Scientist: The target is Cupin from the Terrabacteria group, possibly just one domain of the full protein, and the binder is an antibody Fv. How does the starting design sit?

The target sequence: MYVIGWISQVSTGRCSMGPPVADRPFVITPKAAPTEDYSEDGTGAVVKHDLIARQVAPPNFAMRLFDIAPGEHTPYHQHPWEHEVFIVEGSGELRTIDTPQPFSTGEAVYVPPNTMHQFRNTGRNRLKFICVIPNSGDC

The starting VH and VL: VH: QVQLQQSRAELARPGASVKMSCKASGYTFTKAIIQWVKQRPGQALEWIGYIQPENGITKNNQKFKDKATLTADKSSSTAYMQLSSLTSDDSAVYYCARMHLRRHYWGQGTTLTVSS VL: DIVLTQSPAILSVTPGDSVSLSCRASQSIRDYLHWYQQRSHESPRLLITYASISLSGIPSRFSGNGSGTDFTLNINSVETEDFGMYFCQQDFQPHGTFGGGTKLEIK

Here is the predicted structure of the unmutated complex.
């Protein structure tokens, strides 16, 4: 009998888990979380805060906060995992292979696996949303 | 600095295949898609398709479905386009471009000449 | 398919003139319209995205406006380095398309 977990990680190219799961509750701010500036010029035009993600090794899900300047957008791509998104503040459009769909503060956005998607800030202020993905997408 | 360095000009005969390269540097190769664009002399730009280097997923313009094959090698940070069954209509400059946010970087172009 | 029609095909001007280039879409693309510059023997360069948003490092003499079907690229006080081709592109549909271009040339 073959060990399914080990083979799945080797054969699928699954990223390895980081350090052991934190064993105590904690509170973290976006400022204290690992941060990636997608704009590559240090302007903070598109920023991801890894709130509860691989650096903490949560058992199932990674939670990230995206913070997007007016007129900016996330990369246009697809992958085999879903996004579950809640719009904390601001407004924008979800671009897919279909007509872009508007969203605003207080709305939820679902992106199925293998669906081309991009989040665009169409407002005049920064767009902020929580994005939850399975750990398989947090490498 | 972000740079896309494309392979040298190609000469080919009708019916042959060529494979061009686009080597990326100055950024994390897997974080942006690479698009390919055709431009015949004096003509508009024509979108061929894109590749996601992270996972190898591609999408081609239907016109190029059987003409262009897009691949990427993460270990060398290089994207490739193979053009098959060449005809004189394939003579053009071919660009690769990194489309990341509102930061677009274009390669210098690879000129393909197909002649008998 | 969304067709982009650019006009005029050729625009002959003297440096210092101000000009407007037109791009018209066959159906509404809202603000999903982008402007590129291509100088002779060079790769394309993105100037304006989403109809009116200038890219970092683009001279302020370039501006764009419009929405829906009618779009304009404005160049205030043309400089000698501005001569070349200008293309509009839409990506409202997943298979983005380009206009035929406007050549900006010295009079």
């Amino acid at each position: 009998m073959y060990v399914i977990g080990w083979i799945s990680q080797v054969s699928t190219g699954r990223c390895s888990m980081g350090p052991p799961v934190a064993d105590r509750p904690f509170v973290i701010t976006p400022k204290a979380a690992p941060t990636e500036d997608y704009s590559e010029d240090g302007t903070g035009a598109v920023v991801k805060h890894d709130l509860i993600a691989r650096q903490v090794a949560p058992p199932n899900f990674a939670m990230r906060l995206f913070d997007i300047a007016p007129g900016e957008h996330t990369p246009y791509h697809q992958h085999p995992w879903e996004h579950e998104v809640f719009i904390v503040e601001g407004s924008g459009e979800l671009r897919t292979i279909d007509t872009p769909q508007p969203f605003s503060t207080g709305e939820a956005v679902y992106v199925p696996p293998n669906t081309m998607h991009q989040f665009r800030n169409t407002g005049r202020n920064r767009l902020k949303f929580i994005c939850v993905i399975p750990n398989s997408g947090d490498c | 600095q972000v740079q896309l360095q494309q392979s040298r000009a190609e000469l080919a005969r009708p019916g042959a295949s060529v494979k061009m390269s686009c080597k990326a540097s100055g950024y994390t190769f897997t974080k942006a898609i690479i698009q390919w664009v055709k431009q015949r002399p004096g003509q508009a730009l024509e979108w061929i398709g894109y590749i996601q280097p992270e996972n190898g997923i591609t999408k081609n313009n239907q016109k190029f479905k059987d003409k262009a094959t897009l691949t990427a090698d993460k270990s060398s940070s290089t994207a490739y386009m193979q053009l098959s069954s060449l005809t004189s209509d394939d003579s053009a400059v071919y660009y690769c471009a990194r489309m990341h946010l509102r930061r677009h970087y274009w390669g210098q172009g690879t000129t393909l000449t197909v002649s008998s | 398919d969304i067709v982009l029609t650019q006009s005029p095909a050729i625009l002959s001007v003297t440096p210092g003139d101000s000009v407007s280039l037109s791009c018209r879409a066959s159906q509404s693309i809202r603000d999903y319209l982008h402007w590129y510059q291509q100088r002779s023997h060079e790769s394309p360069r993105l100037l304006i995205t989403y109809a009116s948003i200038s890219l970092s490092g683009i001279p302020s003499r370039f501006s764009g406006n419009g929405s829906g079907t009618d779009f304009t690229l404005n160049i205030n006080s043309v400089e000698t380095e501005d001569f070349g081709m200008y293309f509009c592109q839409q990506d409202f549909q997943p298979h983005g398309t380009f206009g035929g271009g406007t050549k900006l040339e010295i009079k």

Colleague: Both chains share a surface of strands and loops rich in charge. In VH, Lys31 and Arg98 pair with the target's Glu36 and Glu40, Arg102 and Arg103 with its Glu72 and Asp41, while Gln52 lies against its His77 and Gln78. In VL, Arg30 pairs with the target's Glu93, Asp31 with its Arg120 and Asp91 with its Arg95. Residues are numbered straight along each chain. Nothing here was measured at the bench: the structures, and every effect on binding, are a model's predictions.

Scientist: Start with VL, in CDR-L1. What happens to binding of the target when the binder carries VL Arg30→Lys?

Colleague: Binding probably stays level, so the starting design remains the best design so far. Arg30 forms a salt bridge with the target's Glu93, and its side chain also hydrogen-bonds to the backbone of the target's Pro100 and rests on that proline. Lys30 keeps only the salt bridge. The retained positive charge may be what matters most here.

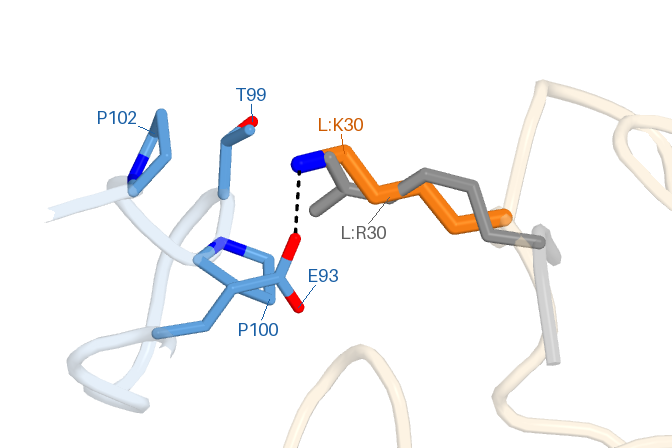
Close-up of VL Arg30→Lys with target residues Glu93, Thr99, Pro100 and Pro102; the old side chain is gray, the new one orange and the target blue. These views use one predicted model apiece and draw its polar contacts as dashes; the discussion ignores those that don't recur across predictions.

Scientist: Now CDR-H2. Should the VH Gln52→Asp design bind the target worse than the best design so far?

Colleague: Yes, much worse, by prediction, so Gln52 stays. Gln52 packs against the target's His77 and Gln78, and its side chain hydrogen-bonds to the backbone of Gln78. Asp52 makes hardly any contact with either. Asp is shorter as well as charged, so it probably fails to reach.

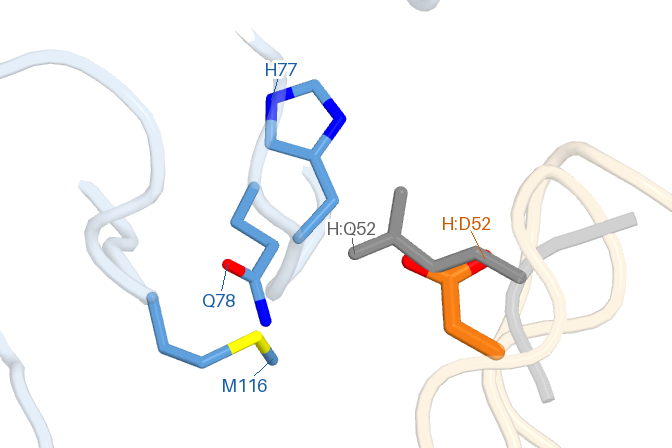
Close-up of VH Gln52→Asp with target residues His77, Gln78 and Met116.

Scientist: Next, a double substitution: VH Arg103→Gly in CDR-H3 with VL Ile53→Ser in CDR-L2. Predict the consequence for target engagement.

Colleague: Probably weaker engagement; neither substitution is kept. Arg103 forms a salt bridge with the target's Asp41, and VL Ile53 packs on its Gly71. Gly103 and Ser53 hold no lasting contact with the target. Losing a charge pair and a greasy contact plausibly hurts, but the two changes came together and the whole binder shifts in the model, so the blame can't be divided.

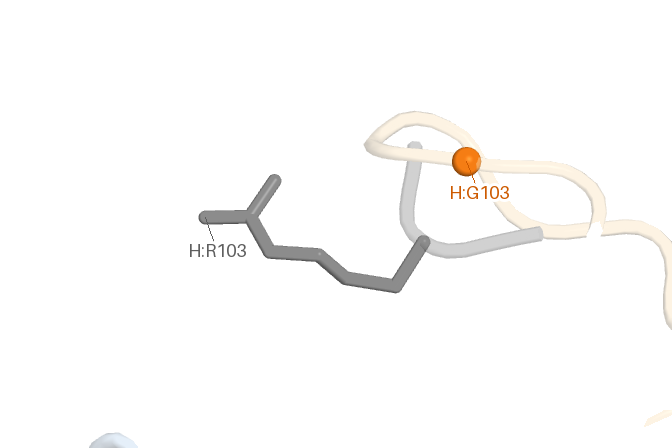
Close-up of VH Arg103→Gly, with the old binder laid onto the new pose; no target residue is close enough to be drawn.

Scientist: In CDR-H1, take VH Lys31→Arg. Is binding to the target diminished?

Colleague: No; it is predicted to be enhanced, and Arg31 joins the best design so far. Lys31 has only its salt bridge with the target's Glu36. Arg31 keeps that, adds a side-chain hydrogen bond to the backbone of the target's Asp37, and packs on its Tyr38. Arginine's larger, charged side chain likely lets it do several jobs at once. Some contacts from VH His100 and Leu101 disappear in exchange.

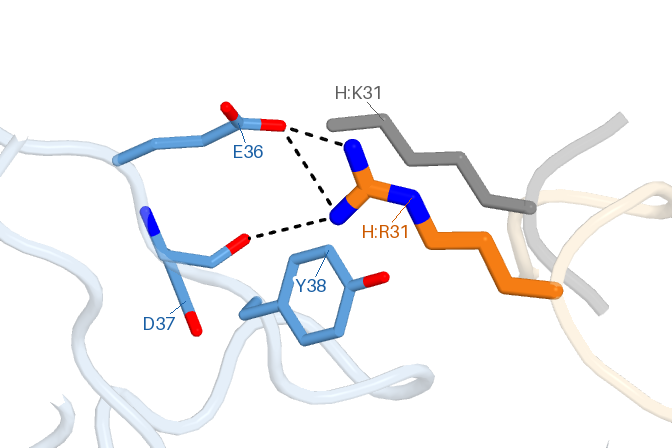
Close-up of VH Lys31→Arg with target residues Glu36, Asp37 and Tyr38.

Scientist: With Arg31 in place, categorise VH Tyr50→His, in CDR-H2: affinity-enhancing, affinity-reducing or affinity-neutral?

Colleague: Affinity-neutral, by prediction, so Tyr50 stays. Tyr50 packs on the target's Met116, whereas the smaller His50 only grazes it. That contact is probably worth little by itself.

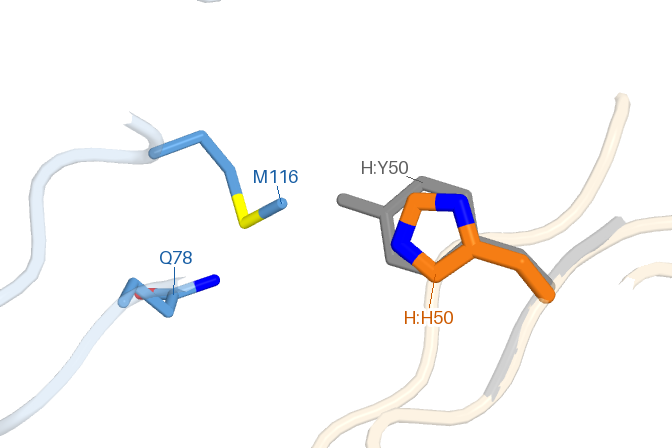
Close-up of VH Tyr50→His with target residues Gln78 and Met116.

Scientist: Back to position 52, with a gentler change. What happens to binding when the binder carries VH Gln52→Asn?

Colleague: Binding probably deteriorates, and by a large margin, so Gln52 stays again. Asn52 keeps the side-chain hydrogen bond to the backbone of the target's Gln78 but loses the packing on its His77. Asn has the same amide group on a shorter side chain, which suggests that length matters here as well as polarity.

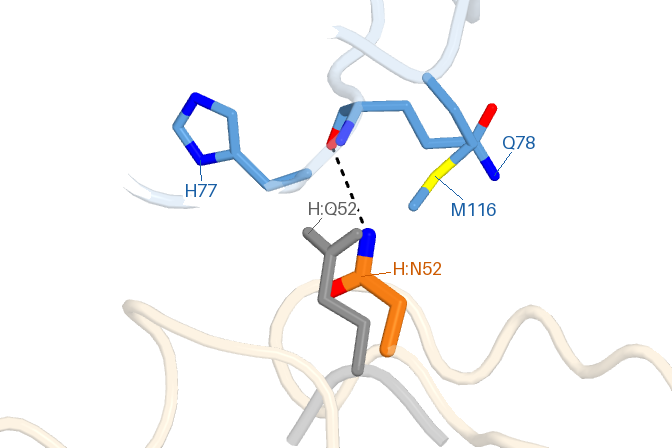
Close-up of VH Gln52→Asn with target residues His77, Gln78 and Met116.

Scientist: Another pair: VH Ile33→Pro in CDR-H1 and VL Asp91→Glu in CDR-L3. Should this design bind worse than the best design so far?

Colleague: Yes, far worse, by prediction, and neither is adopted. Ile33 packs on the target's Tyr76; Pro33 packs on its His77 instead. VL Asp91 has a salt bridge with the target's Arg95, while Glu91 keeps the negative charge but meets that arginine only through a backbone hydrogen bond. The lost salt bridge may contribute, though this pair can't show which substitution does the damage.

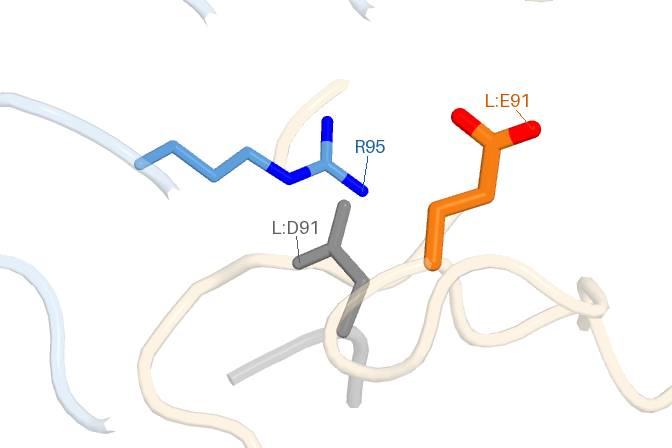
Close-up of VL Asp91→Glu with target residue Arg95.

Scientist: Then VH Leu101→Gly, in CDR-H3. Predict the consequence for target engagement.

Colleague: Probably stronger engagement, so Gly101 is carried forward. In the current pose Leu101 only skims the target's His73 and Gln118, so removing its side chain probably costs little. Around it, VH Ala32 now packs on the target's Glu40, the backbone of VH Arg102 hydrogen-bonds to His73, and VH Tyr105 hydrogen-bonds to Asp41. VL Tyr50 lets go of His73. These contacts don't fully explain the gain.

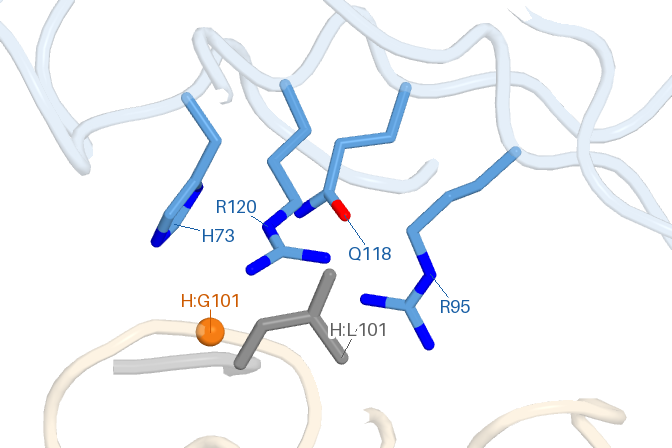
Close-up of VH Leu101→Gly with target residues His73, Arg95, Gln118 and Arg120.

Scientist: Position 91 of VL again, alone this time: Asp91→Phe. Is binding to the target diminished?

Colleague: Yes, diminished, by prediction, and Asp91 stays. Phe91 packs on the target's Arg95 and keeps the backbone hydrogen bond to it, but the salt bridge is gone. An uncharged ring probably can't replace a negative charge facing an arginine. VH Arg31 also loses its hydrogen bond to the backbone of the target's Asp37.

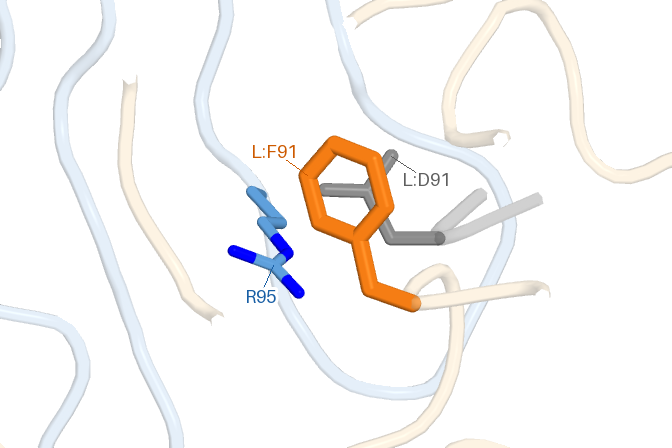
Close-up of VL Asp91→Phe with target residue Arg95.

Scientist: Categorise this pair from the two third CDRs: VH His100→Tyr with VL Pro94→Leu.

Colleague: Affinity-enhancing, by prediction, and both join the best design so far. His100 packs on the target's Tyr76; Tyr100 packs there and on Arg95, while its backbone hydrogen-bonds to Arg95 and Gln118. VL Pro94 packs on the target's Tyr76 and Ile97; Leu94 does the same and adds a backbone-to-backbone hydrogen bond with Ile97. Tyrosine's larger aromatic face may help, but the two shares can't be separated. One blemish is that VL Asp31 now sits near the target's Glu93, a like charge.

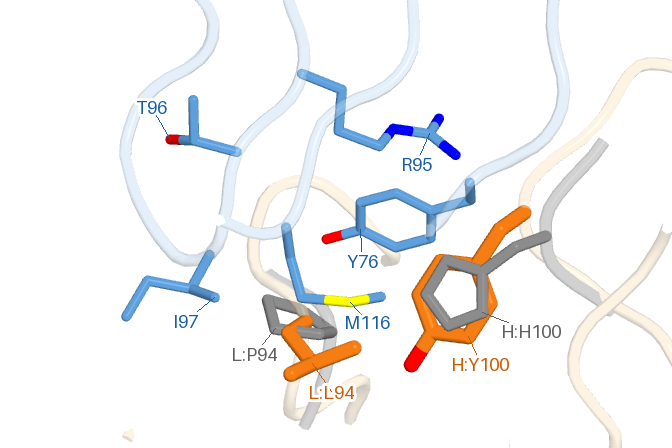
Close-up of VH His100→Tyr and VL Pro94→Leu with target residues Tyr76, Arg95, Thr96, Ile97 and Met116.

Scientist: What happens to binding when that design also carries VH Ala32→Tyr, in CDR-H1, and VH Arg98→His, in CDR-H3?

Colleague: Binding probably deteriorates, so Ala32 and Arg98 remain. Tyr32 actually gains contacts: packing on the target's Pro75 as well as Glu40, and a side-chain hydrogen bond to the backbone of Tyr38. Arg98, however, has salt bridges with the target's Glu40 and Asp41, and His98 merely packs on Glu40. Losing that firm positive charge between two acids is a likely cause, though not an isolated one.

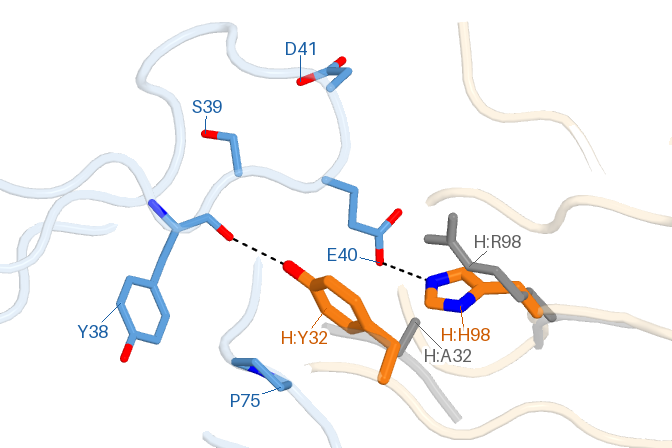
Close-up of VH Ala32→Tyr and VH Arg98→His with target residues Tyr38, Ser39, Glu40, Asp41 and Pro75.

Scientist: Should a design with VH Tyr50→Ser and VH Arg103→Glu bind worse than the best design so far?

Colleague: No, about the same, by prediction, and neither is taken up. Tyr50 hydrogen-bonds to the target's Gln78 and packs on Met116, and Arg103 has a salt bridge with Glu72. Ser50 and Glu103 keep no stable contact. VH Lys59 now reaches both Gln78 and Met116, which may offset part of the loss.

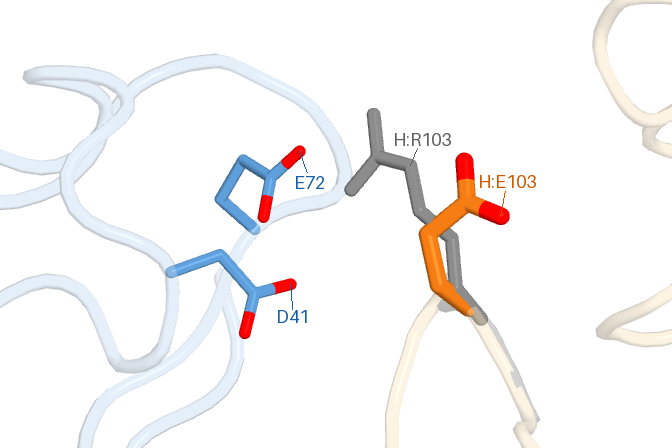
Close-up of VH Arg103→Glu with target residues Asp41 and Glu72.

Scientist: In CDR-L3, predict the consequence of VL Gln93→His for target engagement.

Colleague: Probably no change in engagement, so Gln93 stays. Either side chain packs on the target's Asp98 and does nothing else of note, which fits the level result.

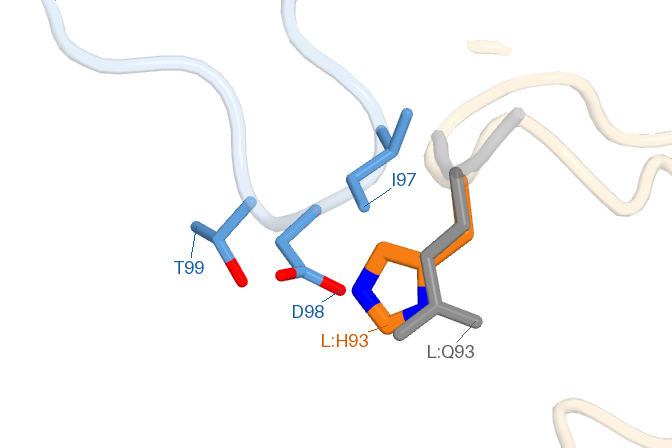
Close-up of VL Gln93→His with target residues Ile97, Asp98 and Thr99.

Scientist: And next door, VL Leu94→Phe: is binding diminished?

Colleague: No, it is predicted to be undiminished, but not improved, so Leu94 stays. Phe94 keeps the packing on the target's Ile97 and the backbone-to-backbone hydrogen bond with it, while losing contact with Tyr76. Both side chains are hydrophobic, which probably suits Ile97 equally well.

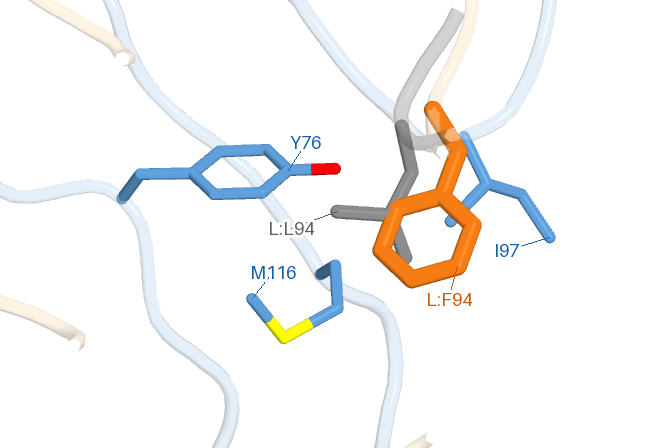
Close-up of VL Leu94→Phe with target residues Tyr76, Ile97 and Met116.

Scientist: So which design stands at the end?

Colleague: The one carrying VH Lys31→Arg, Leu101→Gly and His100→Tyr, plus VL Pro94→Leu. It is predicted to bind far better than the starting design.

The final VH and VL: VH: QVQLQQSRAELARPGASVKMSCKASGYTFTRAIIQWVKQRPGQALEWIGYIQPENGITKNNQKFKDKATLTADKSSSTAYMQLSSLTSDDSAVYYCARMYGRRHYWGQGTTLTVSS VL: DIVLTQSPAILSVTPGDSVSLSCRASQSIRDYLHWYQQRSHESPRLLITYASISLSGIPSRFSGNGSGTDFTLNINSVETEDFGMYFCQQDFQLHGTFGGGTKLEIK

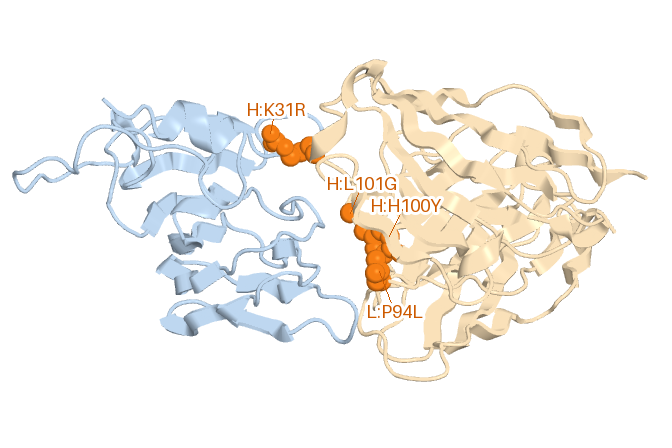
The whole final complex, with the target pale blue, the binder pale orange and the side chains that differ from the start shown as orange spheres.

Scientist: What does this target want from a binder, then?

Colleague: The predictions favor matching its charges. Its acidic patch, Glu36 to Asp41, suits arginine at VH 31 and probably at VH 98. Its Glu93 accepts either arginine or lysine at VL 30. Its Arg95 favors aspartate at VL 91: phenylalanine there is predicted to weaken binding, and glutamate fared badly too, though alongside another change.

VH 52 is the most demanding position tested. It wants glutamine, long enough to pack on the target's His77 and polar enough to bond with the backbone of Gln78; avoid shorter Asp or Asn.

Near the target's Tyr76 and Ile97, tyrosine at VH 100 and leucine at VL 94 look favorable as a pair, and phenylalanine at VL 94 does as well as leucine. Glycine suits VH 101, for reasons the contacts leave partly open.

VH 50 and VL 93 seem tolerant. VH Arg103 is less clear: its loss went with weaker predicted binding in one pair and no change in another. Spend effort first on keeping Gln52 and the charge pairs.